# Mutating an antibody Fv against a recombinase family protein

The target was a recombinase family protein from Eubacteriales, possibly a single domain of it. All structures and binding outcomes here were computed, not measured.

Target sequence: MEGQKREWIYCAIDAPEDSGNTLKDQRQQLMDYAEQMGFEIAGSASDTGRQPFWERSGFCEFIESAKNGRTDILLLASLHCIGHTAMQLAQFQAMAGSLGIEVYSPMTGAMQFCQ

Starting Fv, with each chain numbered sequentially: VH: EVQLQQSGPELVKPGASVKMSCKASGYFFLVLDMHWVKQKPGQGLEWIGYIDPLKDTTKYNEKFKGKATLTSDKSSSTAYMELSSLTSEDSAVYYCARLNESGYWGQGTLVTVSA VL: DIVMTQSPATLSVTPGDRVSLSCRASQSISNRLHWYRQKSHESPRLLIKYATTLQSGIPSRFSGSGSGSDFTLSINSVEPEDVGVYYCQNSYSLPFTFGSGTKLEIK

Predicted starting complex, target first:
Amino acid sequence: MEGQKREWIYCAIDAPEDSGNTLKDQRQQLMDYAEQMGFEIAGSASDTGRQPFWERSGFCEFIESAKNGRTDILLLASLHCIGHTAMQLAQFQAMAGSLGIEVYSPMTGAMQFCQ
Amino acid sequence: EVQLQQSGPELVKPGASVKMSCKASGYFFLVLDMHWVKQKPGQGLEWIGYIDPLKDTTKYNEKFKGKATLTSDKSSSTAYMELSSLTSEDSAVYYCARLNESGYWGQGTLVTVSA
Amino acid sequence: DIVMTQSPATLSVTPGDRVSLSCRASQSISNRLHWYRQKSHESPRLLIKYATTLQSGIPSRFSGSGSGSDFTLSINSVEPEDVGVYYCQNSYSLPFTFGSGTKLEIK
């Protein structure tokens, strides 16, 4: 088994405010999954709103960690945290490939972007 | 495939300025820093600085502050470096490079400063 | 600035030899050390990242070891195509710095 994977926990909703505690629920779910998988936590961040993911302040913290070789995995609840259109998800796939990171969710495990 | 295509060689006079380009393809340009490196003929490598094209921010090696200016154009995925007040000490090959984990380098731009 | 010291400056070898190139940082840089080879008239090429990780497409005869301040690049059976200058590079802190290089020659 290779060395312990370092992961970044990312929580997001596309609403301007988190009136339903959705971010707290995502964070708890993701923390539990990371513990179950034995991942080392490299960091965490959350965002609200509909801006492109690369403009979100929380996601930019993840980008900084990943581009400096401090993160192996992005952990999120679902791709809805990133975007809802085929274009947004294609941009996310290109980002993941450019940064050399894997994307995980509790429902799917490692996500496959290369077909 | 990742490619960094740099502009062609420059023959310039002392005191002039030169601006060179580095066109990126094959990755998500905005999420990775673009670094610039100087190599005088027959000598080692010297880091000049980088530009973060997402934030449009720069960091410079102190030795090159006032000499080099880094910019980028998001729409064309192109990074630029301008060298000012050229002297014979500026005669070198200048590389653009992605130094964060990937190690892709442009082919270099030769600058020759001659009276 | 972190000073990267490489030794030897020149290494002359016979094909098939096992060689080791040394790189020492002036302070601990964890594993933030990368190795490049530059052949004559070419751009540097990444060989080893993060001290020990072999870059995709690089022959397995290349390996890296070390952490902290002392690092080694090893070639377990030198081939004629390995001629060039080898540089180590600090990515622990800005400014990024390179060693002065080790020139590998074939006798």
């Amino acid at each position: 088994m290779e060395g312990q994977k370092r992961e970044w926990i990312y929580c997001a909703i596309d609403a301007p405010e988190d009136s339903g505690n959705t971010l707290k629920d995502q964070r708890q779910q993701l923390m539990d999954y990371a513990e179950q998988m034995g991942f080392e936590i490299a960091g965490s961040a959350s965002d609200t709103g509909r801006q492109p993911f690369w403009e979100r302040s929380g996601f930019c913290e993840f980008i900084e960690s990943a581009k400096n070789g401090r993160t192996d995995i992005l952990l999120l609840a679902s791709l809805h945290c990133i975007g809802h259109t085929a274009m947004q998800l294609a941009q996310f796939q290109a980002m993941a490939g450019s940064l050399g990171i894997e994307v995980y969710s509790p429902m799917t495990g490692a996500m496959q972007f290369c077909q | 495939e990742v490619q960094l295509q740099q502009s062609g060689p420059e023959l310039v006079k002392p005191g002039a300025s030169v601006k060179m380009s580095c066109k990126a393809s094959g990755y998500f340009f905005l999420v990775l820093d673009m670094h610039w490196v100087k190599q005088k003929p027959g000598q080692g490598l010297e880091w000049i600085g980088y530009i973060d094209p997402l934030k449009d921010t720069t960091k410079y090696n102190e030795k090159f502050k006032g000499k080099a200016t880094l910019t980028s154009d998001k729409s064309s995925s192109t990074a630029y470096m301008e060298l000012s007040s050229l002297t014979s000490e500026d005669s070198a090959v200048y590389y653009c490079a992605r130094l964060n984990e990937s190690g892709y380098w442009g082919q270099g731009t030769l600058v020759t400063v001659s009276a | 600035d972190i000073v990267m010291t490489q030794s030897p400056a020149t290494l002359s070898v016979t094909p098939g030899d096992r060689v080791s190139l040394s790189c020492r940082a002036s302070q601990s840089i964890s594993n933030r050390l990368h190795w490049y080879r530059q052949k004559s008239h070419e751009s540097p090429r990444l060989l080893i990242k993060y001290a020990t990780t072999l870059q995709s497409g690089i022959p397995s005869r290349f390996s890296g070891s070390g952490s902290g301040s002392d690092f080694t690049l090893s070639i377990n059976s030198v081939e004629p195509e390995d001629v060039g200058v080898y540089y180590c590079q600090n990515s622990y802190s800005l400014p990024f710095t390179f060693g002065s290089g080790t020139k590998l020659e074939i006798k």

The starting design sat mainly on the target's helices. In CDR-H1, heavy-chain F28 lay against target W54, Q91, A94 and M95, and its backbone hydrogen-bonded to target S98. Heavy-chain V31 met target I63, M95 and L99. Nearby, heavy-chain D33 and D52 formed salt bridges with target K67, and heavy-chain K55 formed one with target E64. Each mutant was built from the best design so far, called the parent.

Mutant 1. Carrying heavy-chain D52W in CDR-H2, the binder was predicted to attach far more firmly. The aspartate had paired with target K67 but sat near the like charge of target E64, whereas tryptophan packed against both. Heavy-chain K55 traded its salt bridge for packing on target C60, and light-chain R32 lost a hydrogen bond to target N68. Relieving repulsion and covering the side chains' carbon stems probably outweighed these losses. This became the parent.

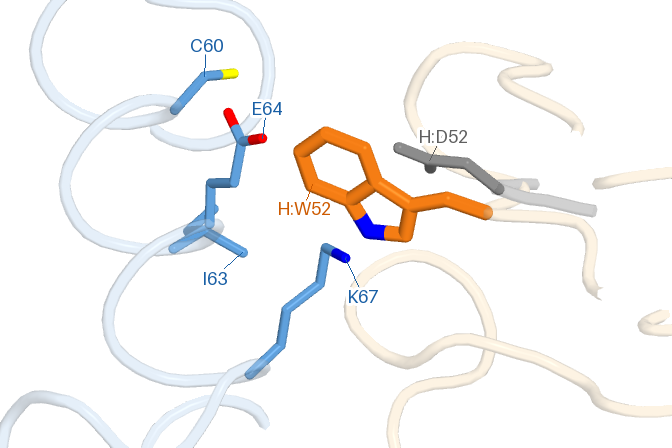
Heavy-chain D52W beside target E64 and K67, with the old side chain gray, the new one orange and target residues blue. Only one of the repeated predictions is pictured each time, with dashes for its possible hydrogen bonds; only those that persist from model to model count as bonds in the text.

Mutant 2. For heavy-chain V31F, the computed binding verdict was strongly unfavorable. Valine had nestled among target I63, M95 and L99, but the mutant could not be placed reliably. The ring may have been too large for that space.

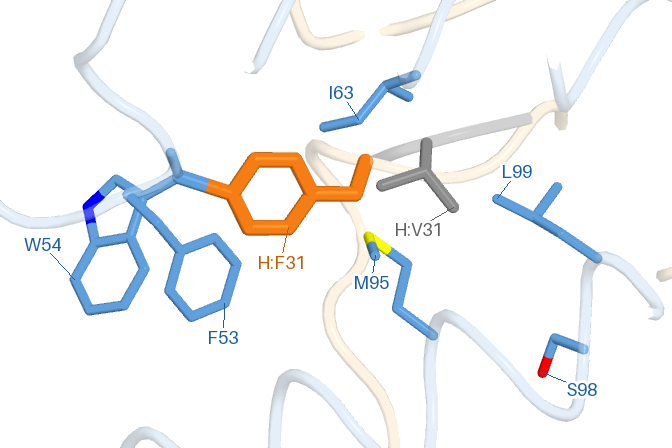
Heavy-chain V31F with target I63, M95 and L99.

Mutant 3. The heavy-chain L32Y mutant was predicted to be a much weaker binder than the parent. This CDR-H1 leucine had rested against target K67 and S98. With tyrosine, no dependable binding arrangement emerged, perhaps because its rigid, polar-tipped ring could not fit as leucine did.

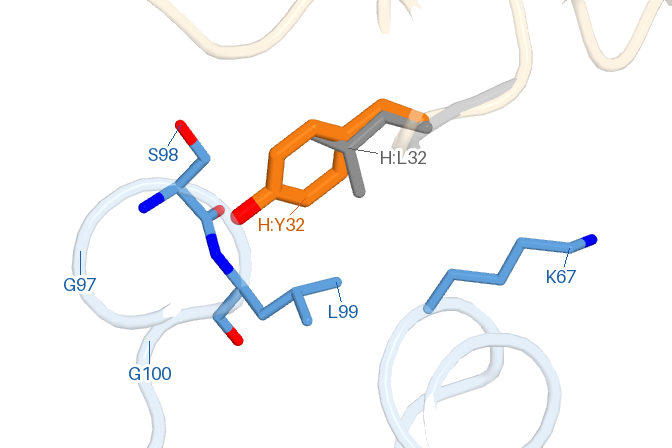
Heavy-chain L32Y laid onto the parent's pose, near target K67 and S98.

Mutant 4. Heavy-chain F28I made the binder far inferior to the parent in predicted binding. Phenylalanine had contacted target W54, M95 and S98, while the mutant's position was uncertain. A short, branched side chain presumably could not replace the flat ring.

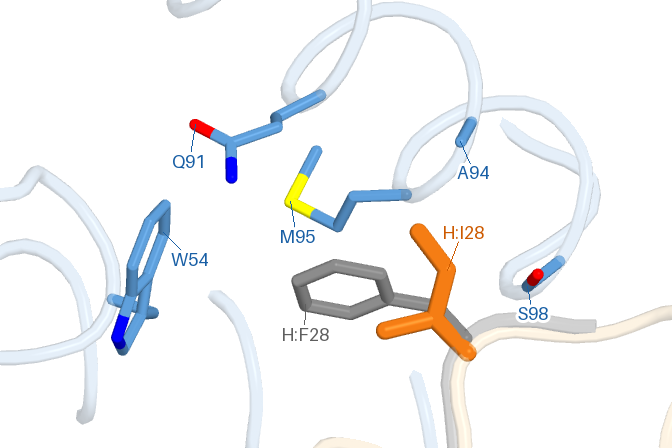
Heavy-chain F28I laid onto the parent's pose, near target W54, M95 and S98.

Mutant 5. The heavy-chain E101P mutant was a better binder in the model. Both residues only grazed target K67, so the contacts did not explain the gain, though proline might have stiffened CDR-H3. It became the parent, retaining W52.

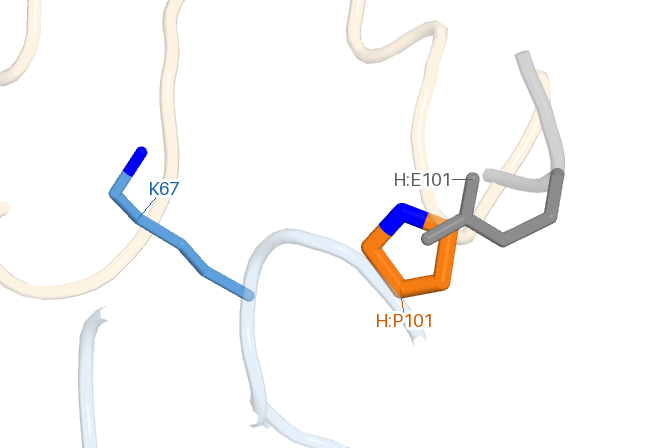
Heavy-chain E101P near target K67.

Mutant 6. With heavy-chain Y27I in CDR-H1, the binder was expected to attach less firmly. Tyrosine had brushed target S98, but isoleucine made no lasting contact, and heavy-chain F28 lost its packing on target A94. The cost may have come through disturbing that neighbor.

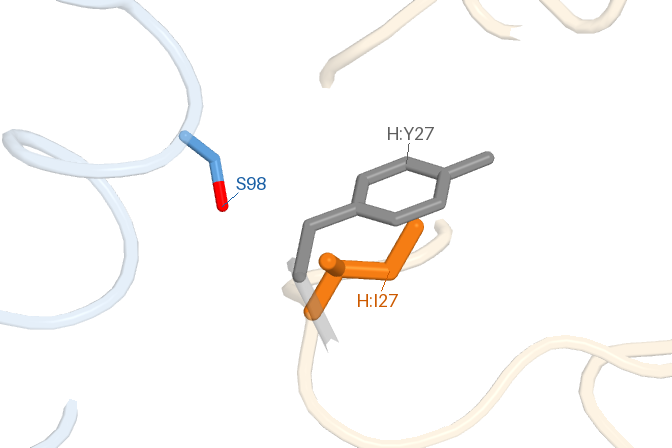
Heavy-chain Y27I near target S98.

Mutant 7. The predicted verdict on heavy-chain D33N was unfavorable. Asparagine still lay against target K67 and hydrogen-bonded to it and to target N68, but the salt bridge was gone. Neutral hydrogen bonds apparently did not repay the lost charge pair.

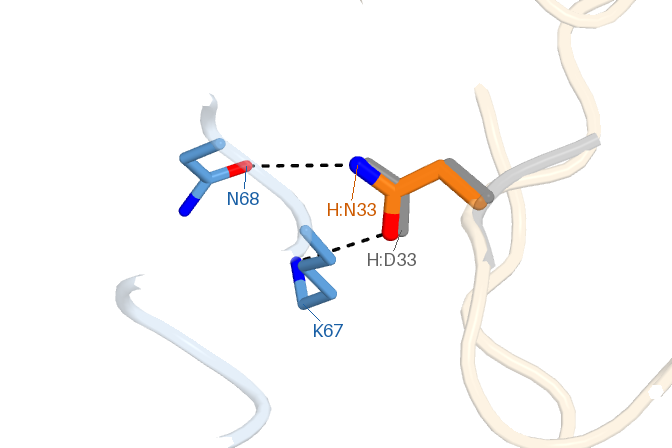
Heavy-chain D33N with target K67 and N68.

Mutant 8. Combining heavy-chain W52Y and K55I with light-chain R32E gave a much weaker binder by prediction. Y52 kept the tryptophan's contacts with target I63 and K67 but not E64, while I55 reached target C60, I63 and E64. Light-chain E32 gave up the arginine's hydrogen bonds to the backbone of target N68 and G69. The binder shifted, and heavy-chain F28 lost hold of target A94, M95 and S98. No single mutation could be blamed.

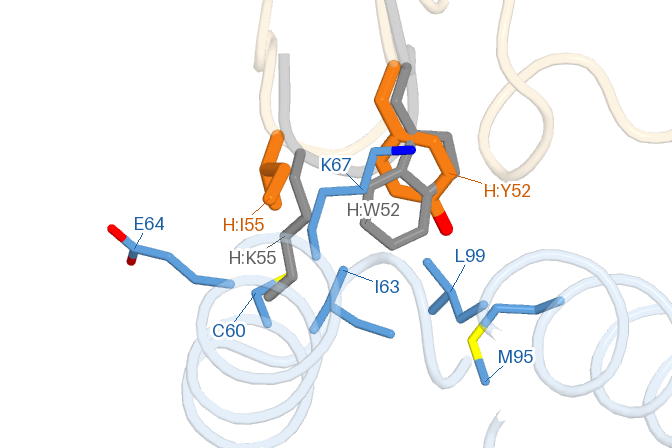
Heavy-chain W52Y and K55I near target C60, I63, E64 and K67, with the parent laid onto the mutant's pose.

Mutant 9. Together, heavy-chain Y27P, L30T and W52S left predicted binding far inferior to the parent's. No reliable pose was found. Y27 and L30 had touched the target only lightly, so losing the tryptophan's cover over target I63, E64 and K67 was a plausible but unproven cause.

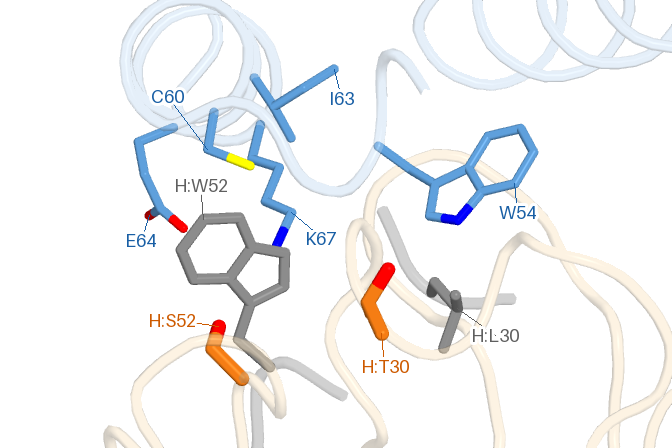
Heavy-chain W52S and L30T with target W54, I63, E64 and K67.

Mutant 10. The mutant with heavy-chain F28N, V31F and N100Q was computed to be a far worse binder. It too could not be positioned with confidence. V31F had done that alone, and F28N removed a ring from a hydrophobic patch, so little could be learned about N100Q.

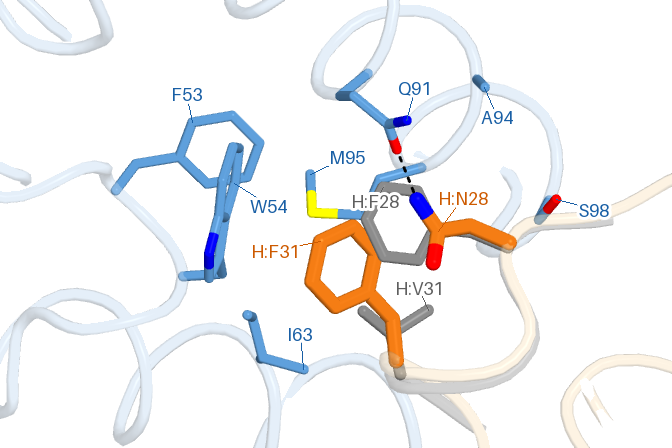
Heavy-chain V31F and F28N with target W54, I63 and M95.

Mutant 11. Carrying light-chain R32N in CDR-L1, the binder was predicted to attach about as firmly as the parent. Arginine had hydrogen-bonded to the backbone of target N68 and G69 but lay near the positive target R6. Asparagine made no persistent contact, so the lost attraction and repulsion may have canceled. The parent was kept.

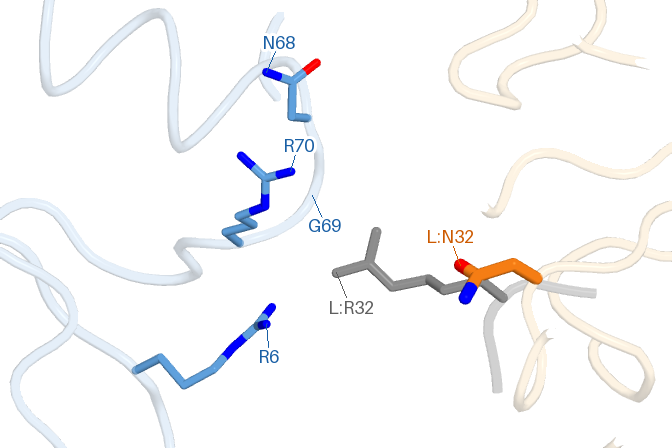
Light-chain R32N with target R6, N68 and G69.

Mutant 12. For heavy-chain V31I, the modelled binding verdict was unfavorable. Isoleucine met the same target I63, M95 and L99, but heavy-chain L54 lost contact with target I63. Alongside V31F, this suggested a space too tight for even one more carbon.

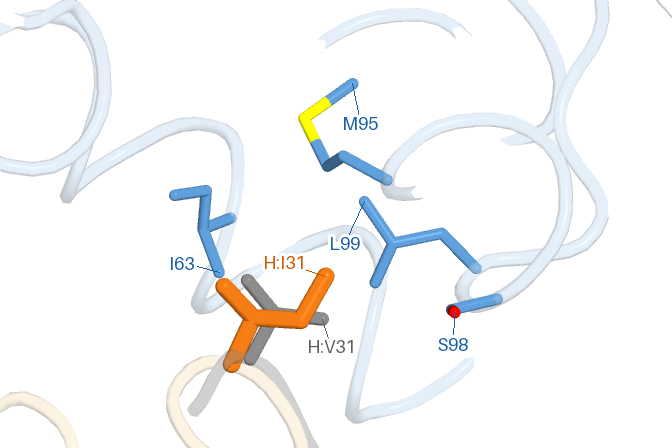
Heavy-chain V31I with target I63, M95 and L99.

Mutant 13. The light-chain N31Y mutant was predicted to be neither appreciably stronger nor weaker. Tyrosine hydrogen-bonded to target E2, which asparagine had only skimmed, and heavy-chain N100 gained a hydrogen bond to the backbone of target K67. Such bonds may add little when water can make them equally well. The mutation was not kept.

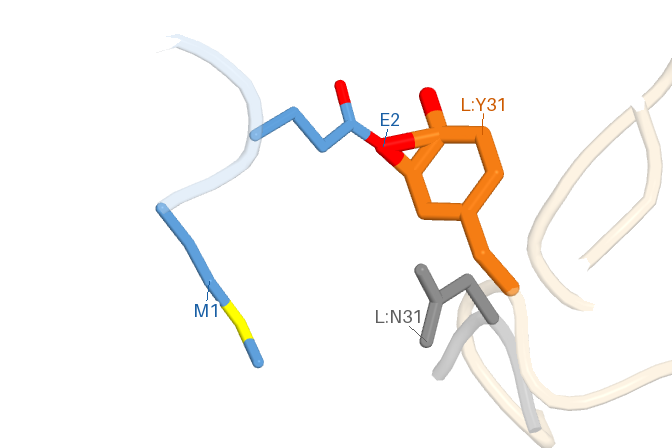
Light-chain N31Y near target M1 and E2.

Mutant 14. Heavy-chain Y27E, L30M and N100Q together made the binder superior to the parent in predicted binding. E27, like tyrosine, only brushed target S98. M30 packed against target W54, which leucine had scarcely reached. In CDR-H3, the longer Q100 turned a glancing contact into packing on target N68 and a hydrogen bond to its backbone, although heavy-chain L32 lost contact with target K67. Better reach plausibly helped, but no mutation was tested alone. All three passed into the new parent.

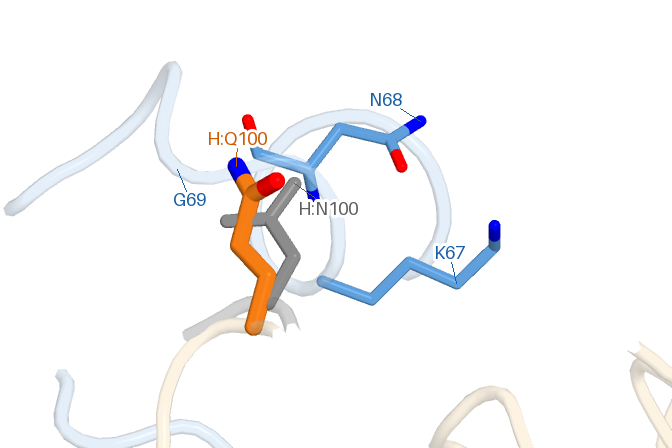
Heavy-chain N100Q with target K67, N68 and G69.

Mutant 15. The heavy-chain F28Y mutant was a far worse binder in the model. Tyrosine kept target A94 and M95 but lost target W54, Q91 and the backbone hydrogen bond to S98. Heavy-chain Q100 also lost its hydrogen bond. With F28I, this suggested that the site suited a flat ring without a polar tip.

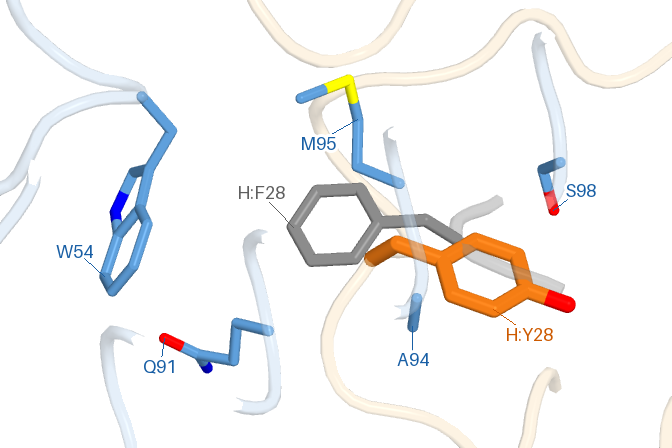
Heavy-chain F28Y with target W54, Q91, A94, M95 and S98.

Mutant 16. With heavy-chain E27L and V31I plus light-chain R32L, the binder was expected to attach far less firmly. L27 packed on target W54 and Q91, while heavy-chain F28 lost target W54 and S98, suggesting competition for one surface. I31 lacked valine's contact with target L99, and the light-chain leucine lacked arginine's hydrogen bonds. V31I had been harmful alone, but the other mutations' shares were unknown.

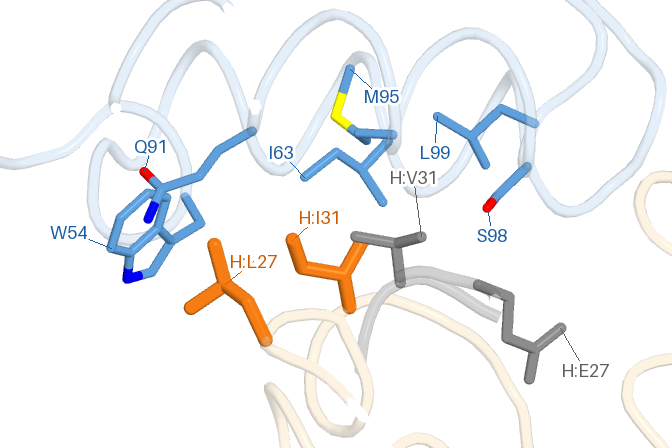
Heavy-chain V31I and E27L with target W54, I63, Q91, M95 and L99.

Mutant 17. The predicted verdict on heavy-chain L32Q was strongly unfavorable. Glutamine gave up leucine's packing on target S98 and only grazed target K67. The binder moved, and despite new contacts elsewhere, heavy-chain F28 lost target W54, M95 and S98. Considering L32Y too, a nonpolar leucine probably helped keep CDR-H1 seated.

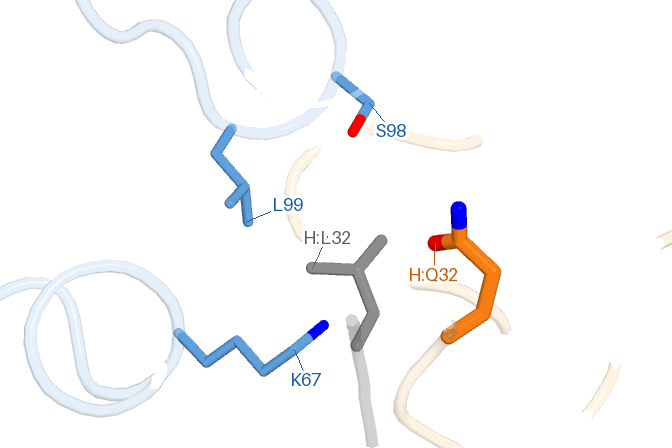
Heavy-chain L32Q with target K67, S98 and L99.

The best design overall was mutant 14, carrying heavy-chain Y27E, L30M, D52W, N100Q and E101P. It had a confidently modelled interface and was predicted to bind far better than the starting design.

Final sequence: VH: EVQLQQSGPELVKPGASVKMSCKASGEFFMVLDMHWVKQKPGQGLEWIGYIWPLKDTTKYNEKFKGKATLTSDKSSSTAYMELSSLTSEDSAVYYCARLQPSGYWGQGTLVTVSA VL: DIVMTQSPATLSVTPGDRVSLSCRASQSISNRLHWYRQKSHESPRLLIKYATTLQSGIPSRFSGSGSGSDFTLSINSVEPEDVGVYYCQNSYSLPFTFGSGTKLEIK

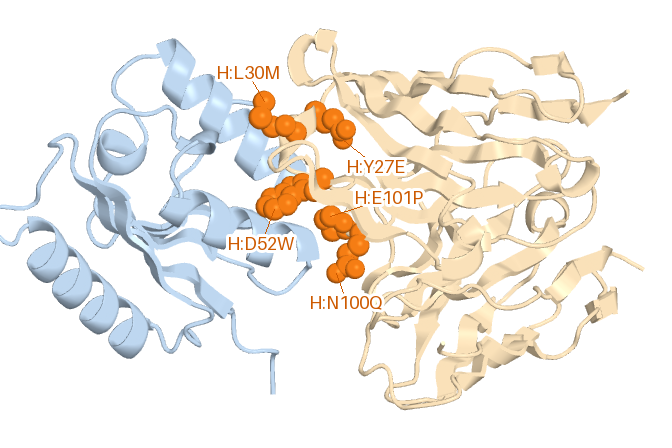
The final complex, with the target pale blue, the binder pale orange and side chains that differ from the start as orange spheres.

The predictions favored a closely fitted hydrophobic CDR-H1: heavy-chain F28 against target W54 and M95, a small V31 among target I63, M95 and L99, and a nonpolar L32 on target S98. Around target K67, they favored a negative charge at heavy-chain 33 and a broad tryptophan at heavy-chain 52, which also covered target I63 and E64. Heavy-chain P101 helped for unclear reasons, and E27, M30 and Q100 were supported only as a group. The light-chain positions tested alone mattered little. The changes to avoid were added bulk at heavy-chain 31, polar groups at heavy-chain 28 or 32, loss of the charge pair with target K67, and anything that dislodged heavy-chain F28.